# Antibody variants against a bacterial molybdopterin biosynthesis sulfur carrier protein

Target, the molybdopterin biosynthesis sulfur carrier protein (residues unprefixed): MTIFVKLFAGFRENRFKVAKREVKDDCTIADVLEQLGIKEPELGVALIDGRHVTSDQVLHAGVTISLFPKVGGG

Starting antibody Fv (heavy chain H:, light chain L:, each numbered sequentially): VH: QVQLQESGPGLVKPSQTLSLTCSFSGFSITDSLYAYGWIRQPSGKGLEWLAYIYYSGDANYNPSLKSRLTISKDTSKNQVSLKITSVTAADTAVYFCARSFAHLFDYWGQGTLVTVSS VL: DIQMTQSTSSLSASVGDRVTITCRASQRINKLLAWYQQKPGKAVKLLIYYADKLQSGVPSRFSGSGSGTDYTLTISSLQQEDFATYFCQQFFSLPPTFGQGTKLEIK

The structures and binding effects here are model predictions, and experiments might show otherwise.

## Trial 1: H:F101->Y

With H:F101->Y in place, predicted binding rises sharply. In CDR-H3, H:F101 packs against target V45 and V71. Tyrosine keeps both contacts, adds F68 and forms a hydrogen bond to the backbone of P69. The gain probably comes from the hydroxyl, which gives the ring a polar anchor while preserving its hydrophobic packing. This variant becomes the baseline.

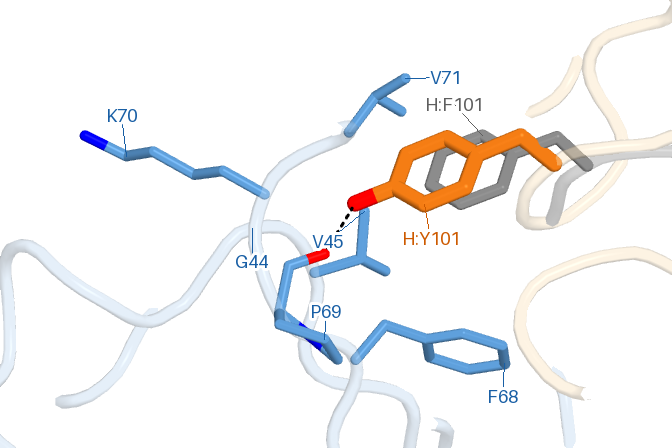
H:F101->Y, with the old side chain in gray, the new one in orange, and target residues including V45, F68, P69 and V71 in blue. Throughout, dashed lines are the polar contacts of just the one model drawn; the text goes by what most predictions agree on, which may be fewer bonds.

## Trial 2: L:F91->Y and L:S93->W

If you make L:F91->Y and L:S93->W in this binder, modelled binding to the target goes down. Either ring at L:91, in CDR-L3, rests against target H52, and the residue's backbone hydrogen bond to H52 persists. L:W93 lies against R51, as the serine does. These unchanged contacts do not explain the loss, and neither mutation can be blamed alone. Both are set aside.

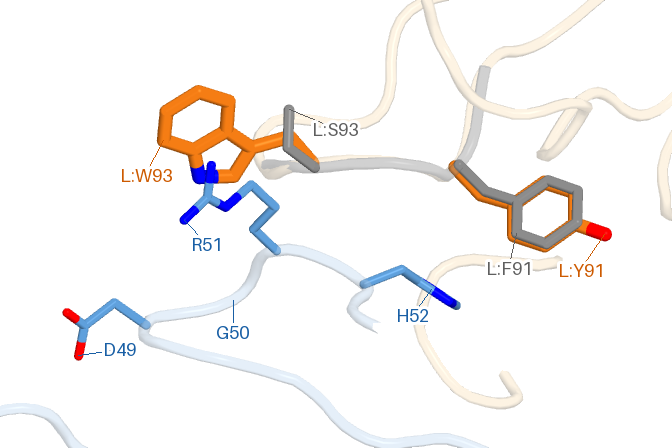
L:F91->Y and L:S93->W beside target D49, G50, R51 and H52.

## Trial 3: H:H103->F

The H:H103->F variant's predicted grip on the target is far looser than before. In the baseline, this CDR-H3 histidine forms a hydrogen bond to the backbone of target G50. With phenylalanine, the complex cannot be modelled reliably. The new ring has no hydrogen bond donor or acceptor, which suggests that the polarity of histidine matters here. H:H103 stays.

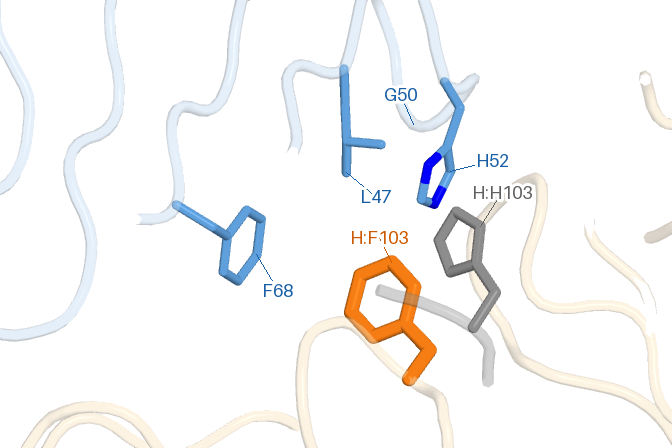
H:H103->F with target L47, G50, H52 and F68.

## Trial 4: H:Y34->L

For the H:Y34->L variant, computed affinity falls steeply relative to the baseline. H:Y34, in CDR-H1, only grazes target V71, yet the leucine variant has no dependable placement on the target. So faint a contact does not account for the loss. The aromatic ring may help support the surrounding binder loops, and it is retained.

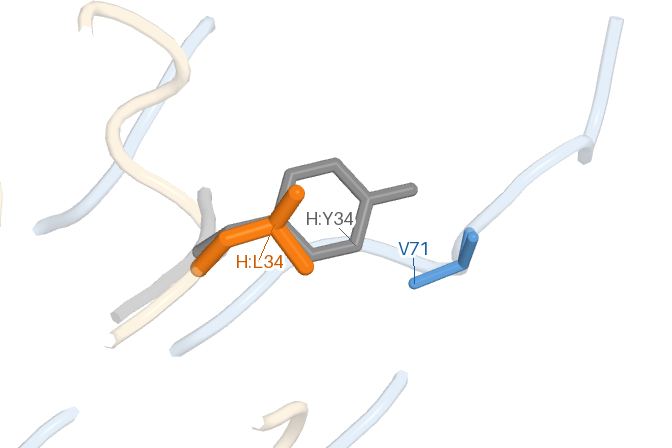
H:Y34->L near target V71.

## Trial 5: H:A102->L

H:A102->L is predicted to be strongly unfavorable for binding. The CDR-H3 alanine sits against target V45 while its backbone forms a hydrogen bond to H52. Leucine leaves the binding mode uncertain. Where the main chain approaches the target this closely, there is plausibly room for a methyl group but not for a larger, branched side chain. The baseline keeps alanine.

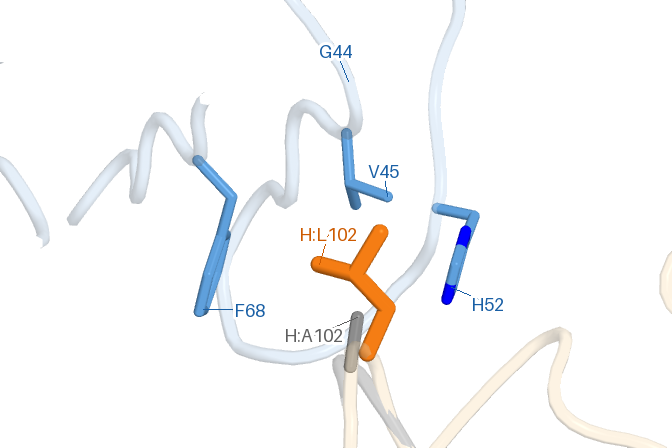
H:A102->L laid onto the baseline's pose, with target G44, V45, H52 and F68.

## Trial 6: H:L33->V

Against the baseline, H:L33->V is predicted to make the antibody a poorer binder. From CDR-H1, leucine reaches target A9, F68, P69 and V71, whereas valine touches only V71. Both are hydrophobic, but valine is shorter and apparently cannot span this nonpolar patch. Leucine remains.

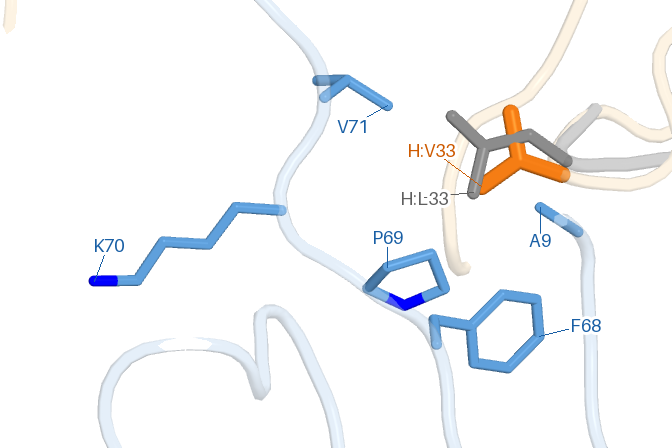
H:L33->V with target A9, F68, P69, K70 and V71.

## Trial 7: L:F92->W

With L:F92->W in place, predicted binding falls sharply. L:F92, in CDR-L3, leans on target R51 and shares a main-chain hydrogen bond with the backbone of H52. The tryptophan variant yields no trustworthy structure of the complex. Its larger ring may not fit while the two backbones stay paired. The mutation is dropped.

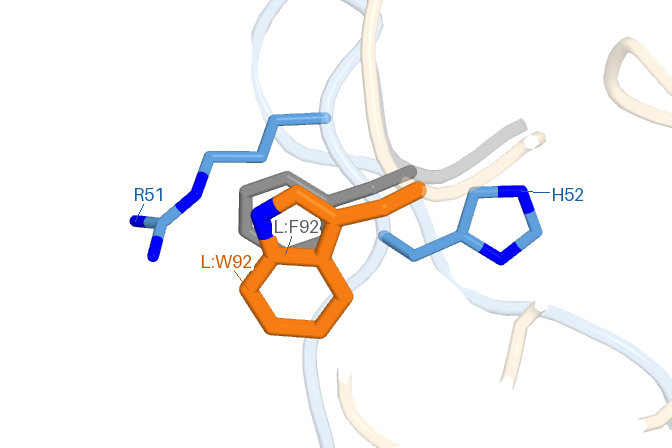
L:F92->W beside target R51 and H52.

## Trial 8: H:D58->W and H:Y101->D

If you make H:D58->W and H:Y101->D together, computed binding goes far down. In the baseline, H:D58 of CDR-H2 forms a salt bridge with target K6, and H:Y101 engages V45, F68, V71 and the P69 backbone. The variant's own contacts cannot be assigned with confidence. Tryptophan removes the charge that pairs with lysine, and aspartate offers a charge to a hydrophobic patch. Either could be responsible, and neither is kept.

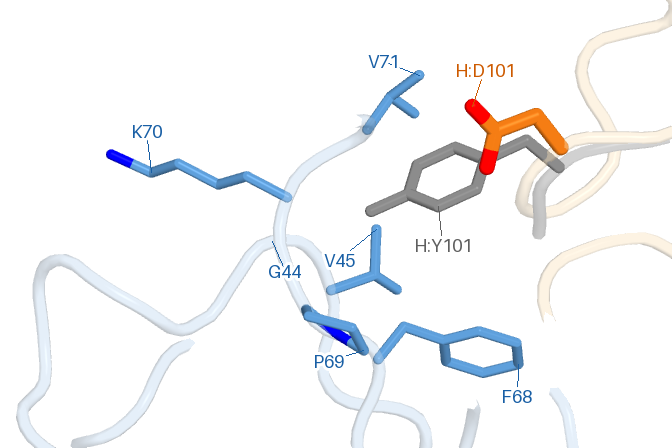
H:Y101->D laid onto the baseline's pose, with target residues including V45, F68, P69 and V71.

## Trial 9: H:Y54->Q

The H:Y54->Q variant's modelled grip is much looser than the baseline's. The CDR-H2 tyrosine packs against F8 and F68, both on target strands, and with glutamine no convincing bound arrangement emerges. A flexible polar amide is probably a poor substitute for a broad ring against these phenylalanines. H:Y54 stays.

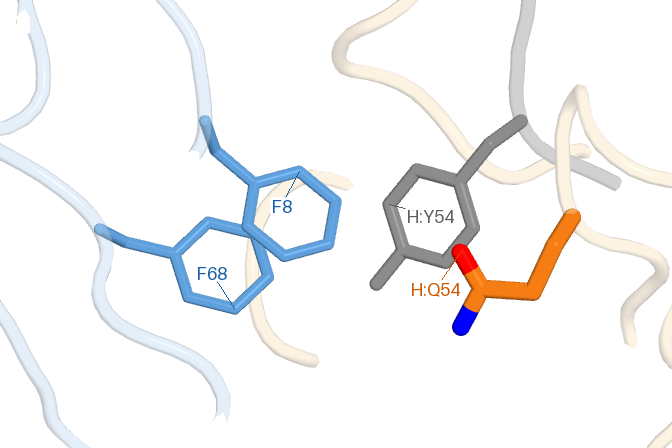
H:Y54->Q with target F8 and F68.

## Trial 10: H:S32->R

For the H:S32->R variant, predicted affinity falls far below that of the baseline. This CDR-H1 serine forms a hydrogen bond to the backbone of target A9. The arginine variant cannot be positioned reliably. One possible cause is repulsion between its long, positively charged side chain and nearby R12 on a target helix. Serine is retained.

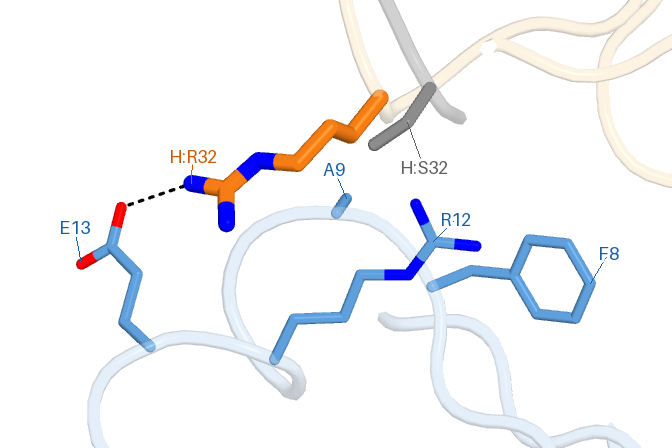
H:S32->R with target F8, A9, R12 and E13.

## Trial 11: H:S32->E and L:F91->Y

Together, H:S32->E and L:F91->Y are roughly neutral for predicted binding. Glutamate gives up the serine's hydrogen bond to target A9, but packs against A9 and R12 and forms a salt bridge with R12. L:Y91 preserves the packing and backbone hydrogen bond to H52. The salt bridge may compensate for the lost bond, although the two mutations could also offset each other. The baseline is unchanged.

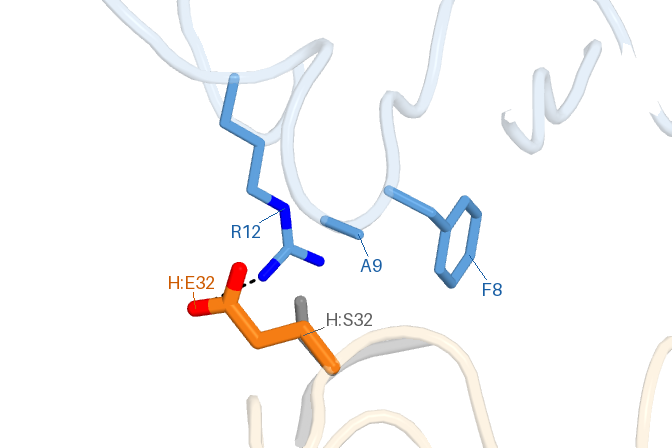
H:S32->E with target F8, A9 and R12.

## Trial 12: H:Y34->W and L:S93->T

Against the baseline, H:Y34->W with L:S93->T is predicted to give a better binder. Tryptophan packs against target V71, which tyrosine only brushes, and threonine maintains the serine's contact with R51. Fuller packing by a larger ring is a plausible explanation, consistent with the poor result for leucine at H:34. However, neither mutation is tested alone, so the gain belongs to the pair. Both enter the baseline.

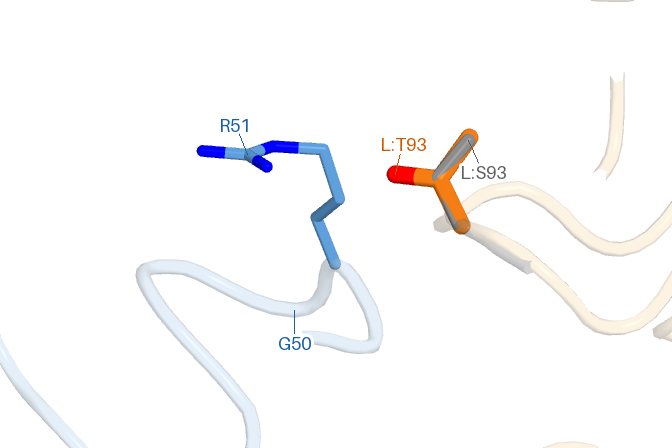
L:S93->T beside target G50 and R51.

## Trial 13: L:F92->G

With L:F92->G in place, modelled binding falls. Glycine keeps the main-chain hydrogen bond with target H52 but loses the packing against R51. Nearby, L:L94 loses both its packing and its backbone-to-backbone hydrogen bond with G50. Phenylalanine therefore seems to help hold CDR-L3 in shape, at a size that suits the site better than glycine or tryptophan. It stays in the baseline.

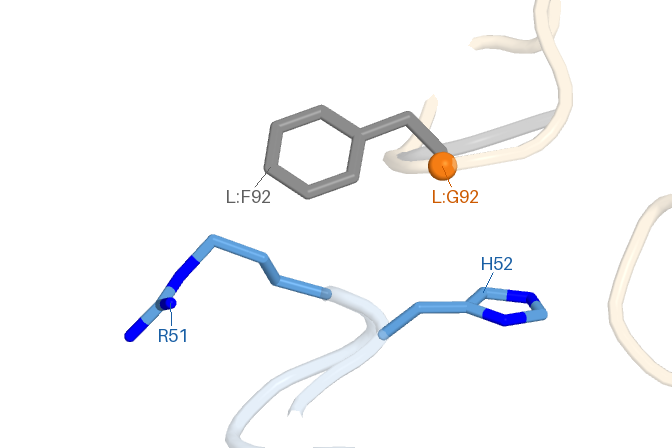
L:F92->G beside target R51 and H52.

## Trial 14: L:L32->I

If you make L:L32->I in this binder, predicted binding goes up. Both versions of this CDR-L1 residue rest against target H52, so the contacts alone do not explain the gain. Isoleucine branches closer to the backbone and may fit the histidine ring more closely. The mutation is carried forward.

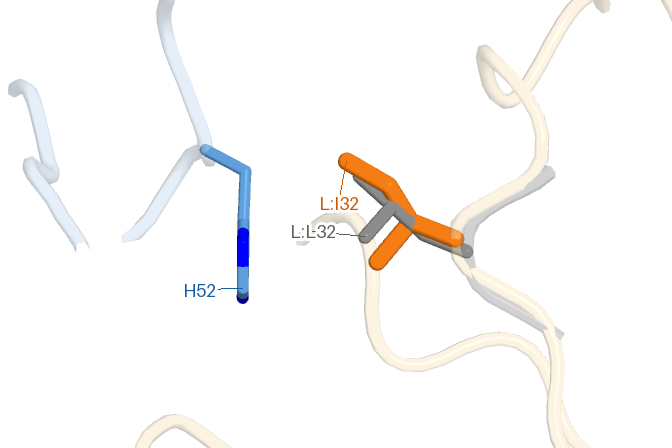
L:L32->I beside target H52.

## Trial 15: H:Y54->P

The H:Y54->P variant's computed grip on the target is far looser than before. Tyrosine lies against both F8 and F68, while proline scarcely reaches F8 and loses F68. As with glutamine, the missing aromatic surface is the likely cause, and proline may also distort CDR-H2. The baseline keeps tyrosine.

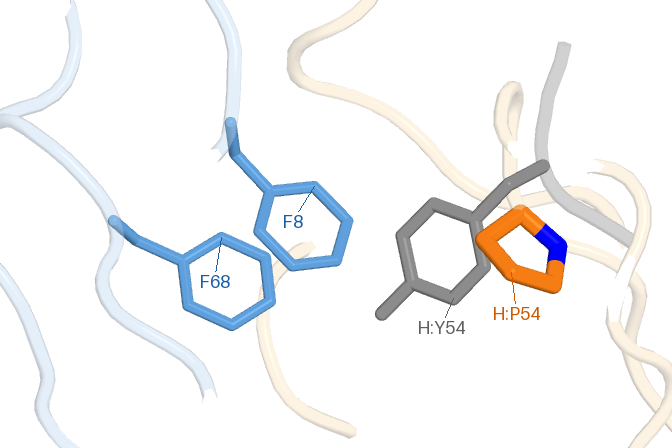
H:Y54->P with target F8 and F68.

## The resulting design: H:Y34->W, H:F101->Y, L:L32->I and L:S93->T

The best design of the series carries these four mutations. It is predicted to bind far better than the start, and its interface is modelled with confidence.

Its sequence: VH: QVQLQESGPGLVKPSQTLSLTCSFSGFSITDSLWAYGWIRQPSGKGLEWLAYIYYSGDANYNPSLKSRLTISKDTSKNQVSLKITSVTAADTAVYFCARSYAHLFDYWGQGTLVTVSS VL: DIQMTQSTSSLSASVGDRVTITCRASQRINKILAWYQQKPGKAVKLLIYYADKLQSGVPSRFSGSGSGTDYTLTISSLQQEDFATYFCQQFFTLPPTFGQGTKLEIK

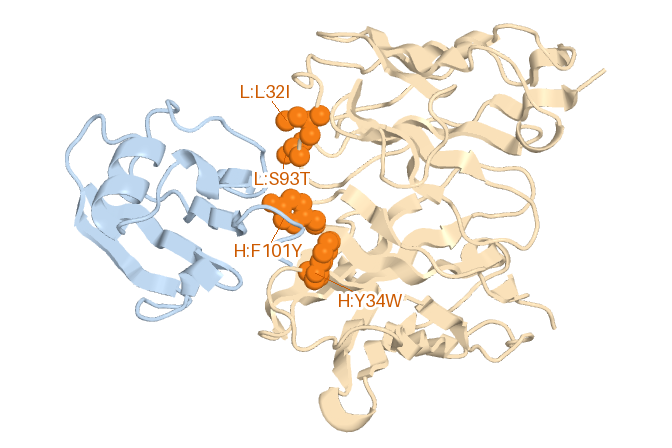
The whole complex, with the target in pale blue, the binder in pale orange, and the side chains that differ from the start as orange spheres.

## What this target wants from a binder

The predictions favor broad hydrophobic side chains over the target surface formed by F8, A9, V45, F68, P69 and V71. Tyrosine at H:101 is the clearest case, combining ring packing with a hydrogen bond to the target backbone. Around it, they favor tyrosine at H:54, the reach of leucine at H:33 and an aromatic residue at H:34, where tryptophan is supported only in combination with L:T93.

Along the target loop from G50 to H52, the favored residues make hydrogen bonds involving backbone atoms and appear closely matched in size. These are a small alanine at H:102, a polar histidine at H:103 and phenylalanine at L:92. L:F91 and the preferred isoleucine at L:32 lie against H52, and L:T93 against R51.

Elsewhere, H:D58 pairs with K6, though its contribution is not isolated. H:32 suits serine and, at least alongside L:Y91, accepts a glutamate that pairs with R12.

The predictions argue against arginine at H:32, added bulk at H:102 or L:92, a shorter side chain at H:33, a nonpolar ring at H:103, and removal of the rings at H:34, H:54 or L:92. They also disfavor H:W58 combined with H:D101, and L:Y91 combined with L:W93.